Antibody variants against the PilZ domain of YcgR

The target is the PilZ domain of the flagellar brake protein YcgR from Leptothrix cholodnii: QRRDGFRVRPVGHACPELQLRVSGPTDTELTLRVLDLSHGGLALFLPDDQPALPVGTSVRAARLALDPLTQVQVALRVVHVAPLKESAHGSRLGCEIEGLSGVASRTLQRYID

The starting antibody Fv, with heavy (HC) and light (LC) chains each numbered sequentially: VH: EVQLVQSGAEVKKPGASVKVSCKASGYTFTDYFIHWVRQAPGQGLEWIGGIDPENGKAYYRRKFQGRVTMTADTSTSTVYMELSSLRSEDTAVYYCARSLGKDSKEKNAFGYWGQGTLVTVSS VL: DVQVTQSPSSLSASVGDRVTITCRSSQSSSFLNPPYIVSWYLHKPGKAPQLLIYDASTRASGVPDRFSGSGSGTDFTLTISSLQPEDFATYYCLQVYGLGPTFGQGTKVEIK

Every structure and every change in binding described here is computed rather than measured.

The first candidate carries HC K107S with LC S30H, L99F and G100M, and is predicted to bind far worse than the start. Originally, HC Lys107 hydrogen-bonds to the backbone of the target's Gly24, the LC Ser30 backbone bonds to its Glu17, LC Leu99 nestles against its Val22, Pro51 and Leu53, and LC Gly100 grazes its Gln50 and Pro51. The variant cannot be placed reliably on the target, and no single substitution can be blamed. The start remains the working design.

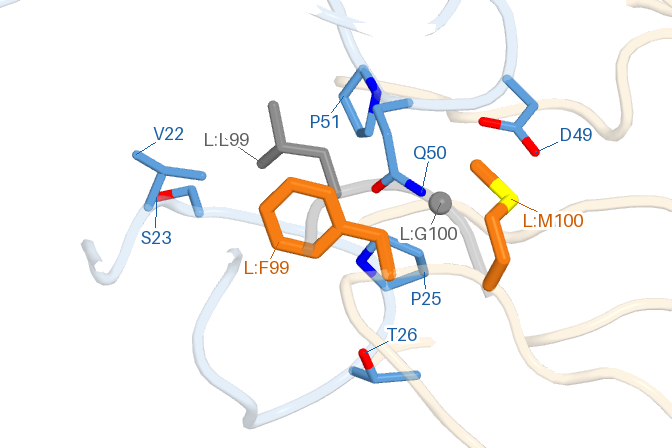
LC L99F and G100M, with old side chains in gray, new ones in orange, and target residues including Val22, Gln50 and Pro51 in blue. Dashes in these pictures mark polar contacts in a single prediction; only those that persist from model to model count as bonds in the text.

Introduced alone, LC V96Y is a large setback for predicted binding. This valine in the CDR-L3 loop rests against the target's Thr26 and Thr28. A tyrosine ring may be too bulky for that space, though there is no trustworthy model of the complex to confirm it. The valine stays.

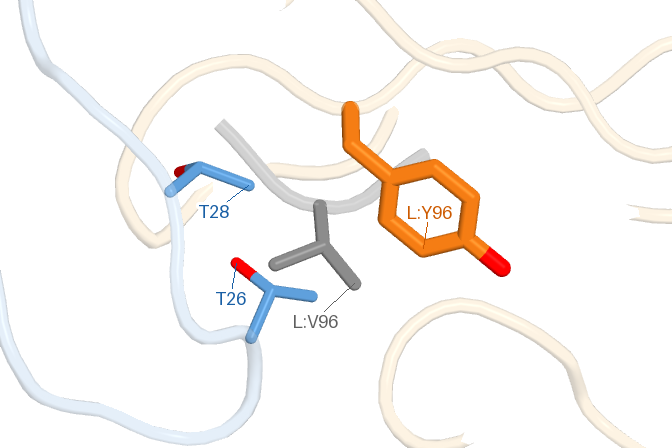
LC V96Y beside target Thr26 and Thr28.

The computed outcome for LC F31Y, compared with the working design, is about even. The CDR-L1 phenylalanine lies on a target patch that includes Ala14, Cys15, Ala65 and Pro68. Tyrosine keeps most of that packing and adds hydrogen bonds to the Ala14 and Cys15 backbone. These may only repay the cost of taking its hydroxyl out of water, and some HC contacts are lost as well. The substitution is set aside.

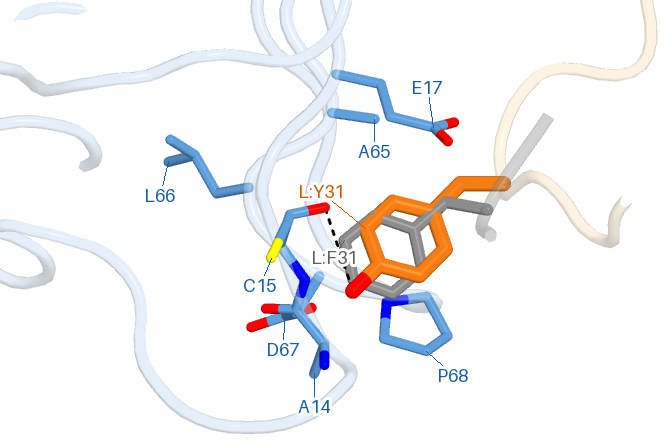
LC F31Y among target residues including Ala14, Cys15, Glu17 and Pro68.

Combining HC S104R with LC N33S, P34S and G100L seems to help predicted binding slightly. HC Arg104, in CDR-H3, touches the target's Asp27 as the serine did, but sits near the like charge of target Arg21. LC Ser33 gains a backbone hydrogen bond to target Gln19, LC Leu100 reaches target Asp49, and LC position 34 makes no consistent contact before or after. The credit cannot be divided, and all four enter the working design.

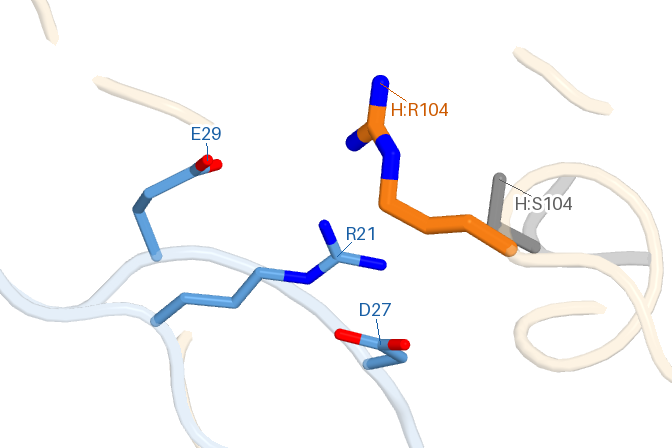
HC S104R near target Arg21, Asp27 and Glu29.

According to the prediction, LC P101T makes the binder worse at holding the target. The CDR-L3 proline sits against target Thr26, which threonine only brushes. Proline also restricts the backbone, so it may help hold this loop in shape. It is retained.

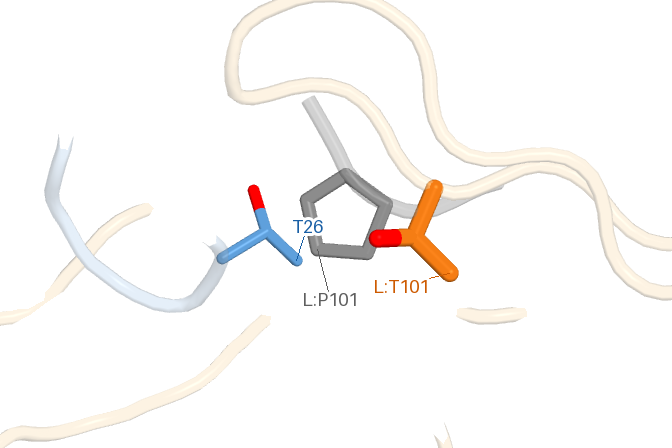
LC P101T next to target Thr26.

The candidate with LC I37L is expected to underperform the working design. Leucine at this CDR-L1 position makes fuller contact with target Thr28 than isoleucine does, but the binder shifts. HC Phe33 loses target Gly24, while HC His35 and HC Trp47 lose target Pro25. The local gain appears to cost more elsewhere, and isoleucine stays.

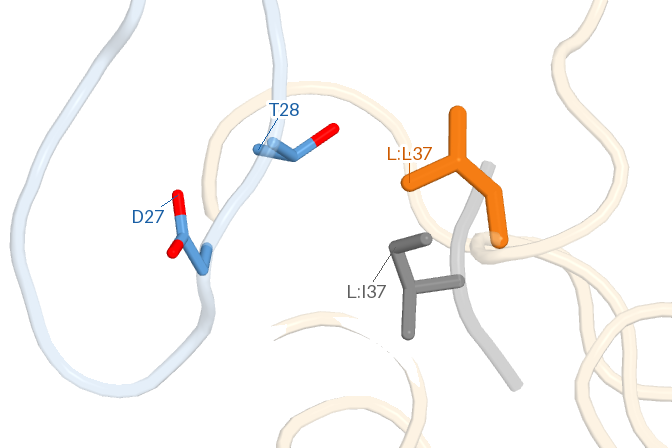
LC I37L beside target Asp27 and Thr28.

Placed in CDR-L1, LC L32V is a setback for modelled binding. Leucine spans the target's Glu17, Thr31 and Ala65. With the shorter valine, the binder settles differently and this position meets target Pro47 instead. Lost reach is a plausible cause, and the candidate is dropped.

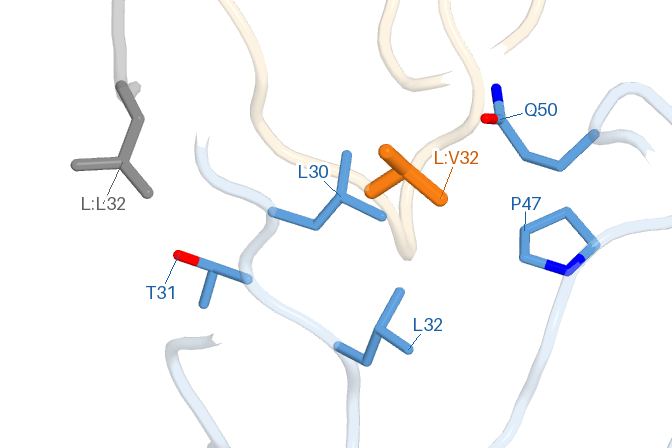
LC L32V, with the old binder laid onto the new pose, near target Leu30, Thr31, Leu32, Pro47 and Gln50.

For LC L32S, the predicted result against the same working design is a large loss. Serine merely skims the target's Glu29 and Thr31, and the binder again moves. Valine gives up length, while serine also gives up hydrophobic character, which may explain the steeper fall. Leucine remains.

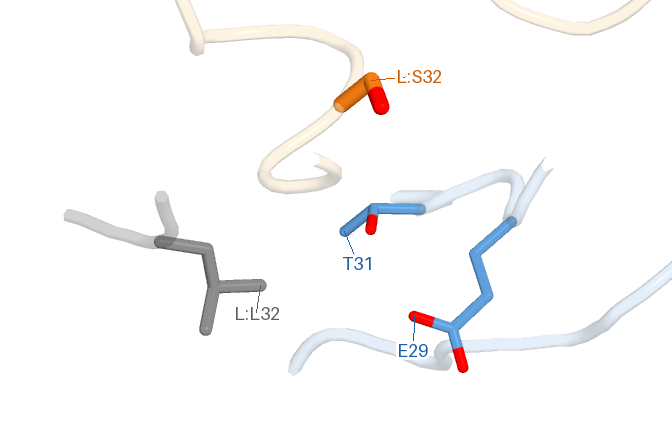
LC L32S, with the old binder overlaid on the new pose, near target Glu29 and Thr31.

The LC L99V substitution seems to hurt computed binding. Valine keeps the target's Val22, Pro25 and Pro51 and the backbone bond to its Gln50, trades Ser23 for Gly24, and adds a backbone bond to Thr26. Meanwhile, LC Gly98 loses its own bond to target Thr26, and HC Lys107 loses one to target Ser23. This mixed exchange does not clearly explain the decline. The working design is unchanged.

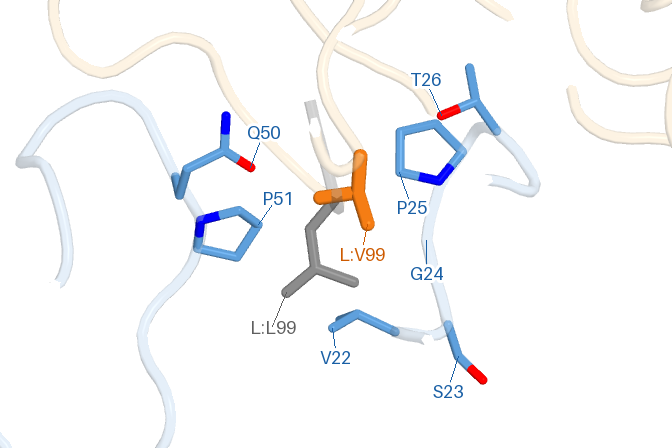
LC L99V among target residues including Val22, Pro25, Gln50 and Pro51.

Tried on the current working design, LC F31Y is predicted to make the binder better at holding the target. The binding position shifts, and the ring leaves the patch around target Ala14 and Pro68 to lie against target Arg33 and Phe45, with a backbone-to-backbone hydrogen bond to Arg33. Aromatic rings pair well with both side chains. The substitution was neutral on the start, so its value appears to depend on the substitutions adopted since. It is carried forward.

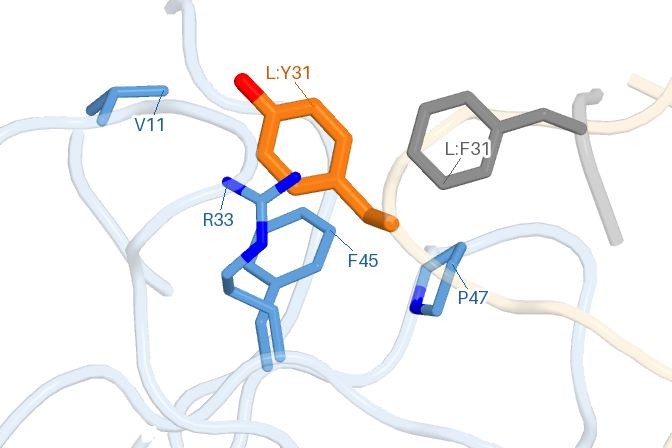
LC F31Y, with the old binder laid onto the new pose, near target Val11, Arg33, Phe45 and Pro47.

The candidate bearing HC K57Q outperforms this new working design in predicted binding. Both side chains at this CDR-H2 position touch target Pro54, so the direct contact does not explain the gain, although an uncharged amide may sit more comfortably beside a nonpolar ring. Elsewhere, LC Ser34 gains a hydrogen bond to the backbone of target Glu29. Glutamine is adopted.

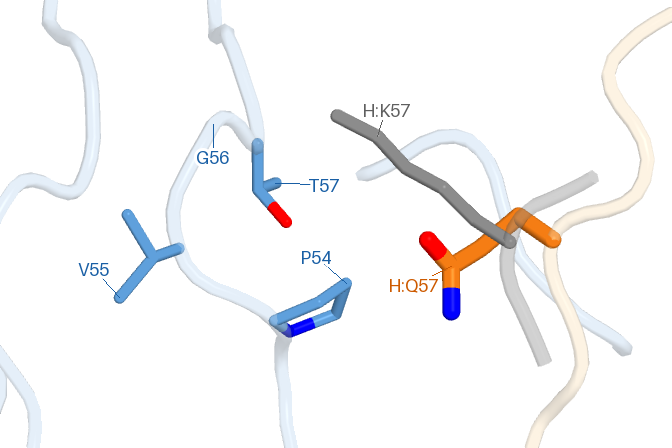
HC K57Q beside target Pro54, Val55, Gly56 and Thr57.

Introduced into CDR-H1, HC H35W sets predicted binding back. Tryptophan meets target Pro25 just as histidine does, but HC Trp47 loses that proline, HC Phe33 loses target Gly24, and HC Gln57 loses target Pro54. The larger ring may crowd its neighbors away. Histidine is kept.

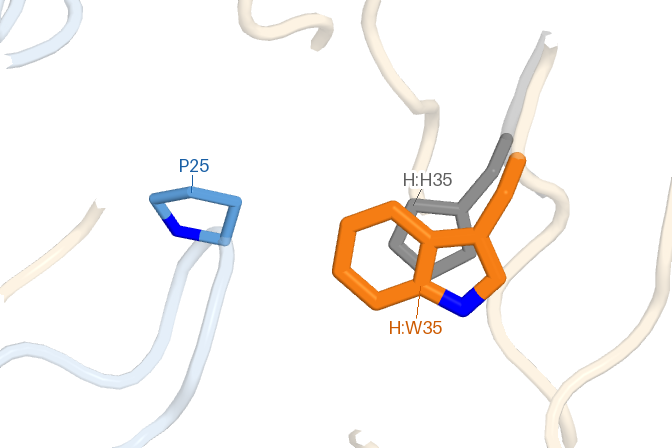
HC H35W next to target Pro25.

The computed outcome for LC L32V, now compared with the updated working design, is again a loss. Here leucine lies against the target's Leu32, Pro47 and Gln50, and valine trades that Gln50 contact for target Leu30. Farther off, HC Arg62 loses its salt bridge to target Asp48, and HC Lys107 its bond to the target's Gly24 backbone. Side-chain length seems to matter in both settings, and leucine stays.

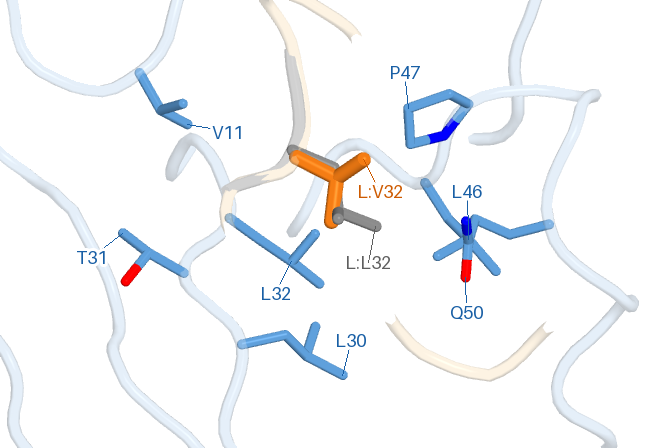
LC L32V among target residues including Leu30, Leu32, Pro47 and Gln50.

Together, HC Q57N and K107R with LC S30P and L32I seem to do little to predicted binding. HC Asn57 still touches target Pro54, and HC Arg107 exchanges the bond to target Gly24 for a salt bridge with target Asp27. LC Pro30 keeps the backbone pairing with target Val11 and adds contact with target Pro10. LC Ile32 retains all of leucine's partners. Each substitution may be tolerated, or their effects may cancel. None is carried forward.

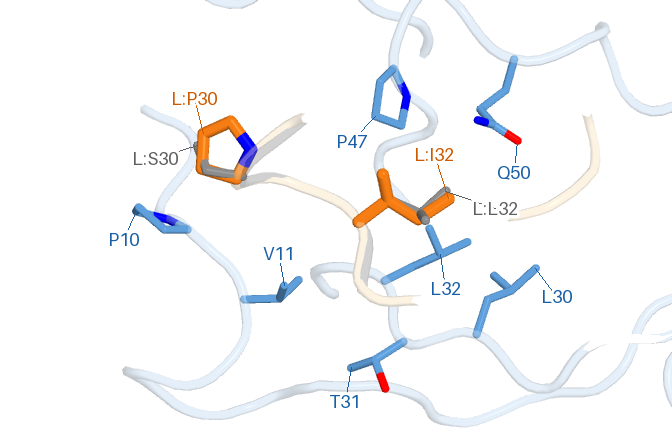
LC L32I and S30P near target residues including Pro10, Val11, Leu32 and Pro47.

According to the prediction, HC F33Y with LC I37N, V96N and L100N leaves the binder far worse at holding the target. Local contacts change little: HC Tyr33 stays on target Gly24 and Pro25, LC Asn96 on target Thr26 and LC Asn100 on target Pro51, while LC Asn37 loses a marginal touch. Burying polar amides in place of hydrocarbon may be costly, and the HC Arg62 salt bridge also disappears, but no cause is isolated. The candidate is dropped.

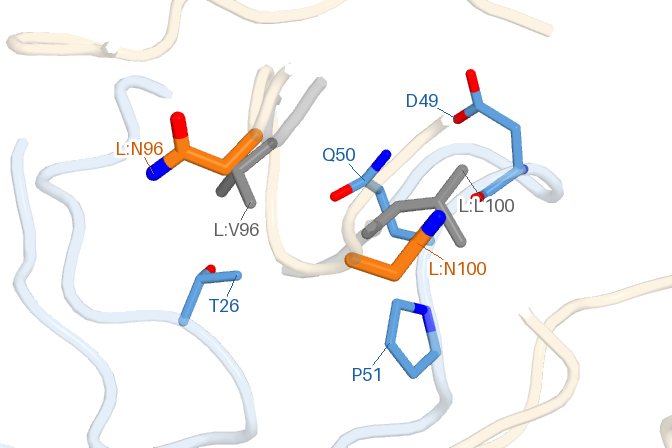
LC L100N and V96N with target Thr26, Asp49, Gln50 and Pro51.

The candidate carrying LC V96S is predicted to fall far short of the working design. Serine still contacts target Thr26, yet HC Trp47 loses target Pro51 and HC Arg62 loses its salt bridge to target Asp48. Since tyrosine also fares badly here, as does the combination containing asparagine, the position probably needs a compact nonpolar side chain. Valine is kept.

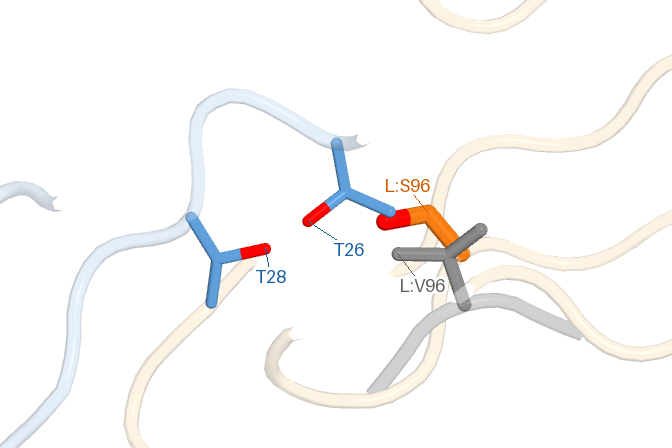
LC V96S beside target Thr26 and Thr28.

The best design of the series carries HC K57Q and S104R with LC F31Y, N33S, P34S and G100L, and is predicted to bind far better than the start: VH: EVQLVQSGAEVKKPGASVKVSCKASGYTFTDYFIHWVRQAPGQGLEWIGGIDPENGQAYYRRKFQGRVTMTADTSTSTVYMELSSLRSEDTAVYYCARSLGKDRKEKNAFGYWGQGTLVTVSS VL: DVQVTQSPSSLSASVGDRVTITCRSSQSSSYLSSPYIVSWYLHKPGKAPQLLIYDASTRASGVPDRFSGSGSGTDFTLTISSLQPEDFATYYCLQVYGLLPTFGQGTKVEIK

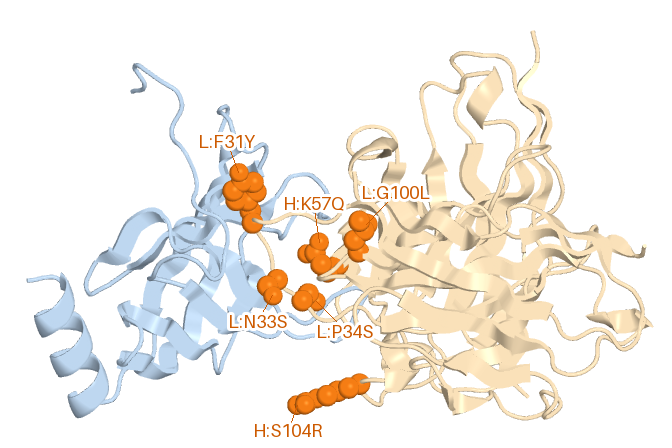
The whole final complex, with the target in pale blue, the binder in pale orange, and side chains that differ from the start as orange spheres.

Against this target, the predictions favor a binder that grips two stretches, Val22 to Thr31 and Pro47 to Pro54. CDR-L3 bridges them with mostly nonpolar residues. Compact LC Val96 and rigid LC Pro101 meet target Thr26, LC Leu99 reaches the target's Val22, Leu30, Pro51 and Leu53, and the loop's backbone supplies hydrogen bonds. The rings of HC Phe33, His35, Trp47 and Tyr59 surround target Pro25. Basic side chains meet the acidic spots, with HC Arg62 at target Asp48, and HC Arg104 and Lys107 at target Asp27.

In CDR-L1, the predictions favor tyrosine at LC 31, at least alongside the other adopted substitutions. In the best design it lies against the target's Val8 to Pro10, Phase-adjacent Phe45 and Ala88. They also favor a leucine-sized hydrophobic residue at LC 32, isoleucine over leucine at LC 37, and, in CDR-H2, glutamine over lysine at HC 57. They disfavor shortening LC Leu32 or LC Leu99, replacing LC Pro101 with threonine, enlarging HC His35 to tryptophan, and especially putting a bulky or polar side chain at LC 96.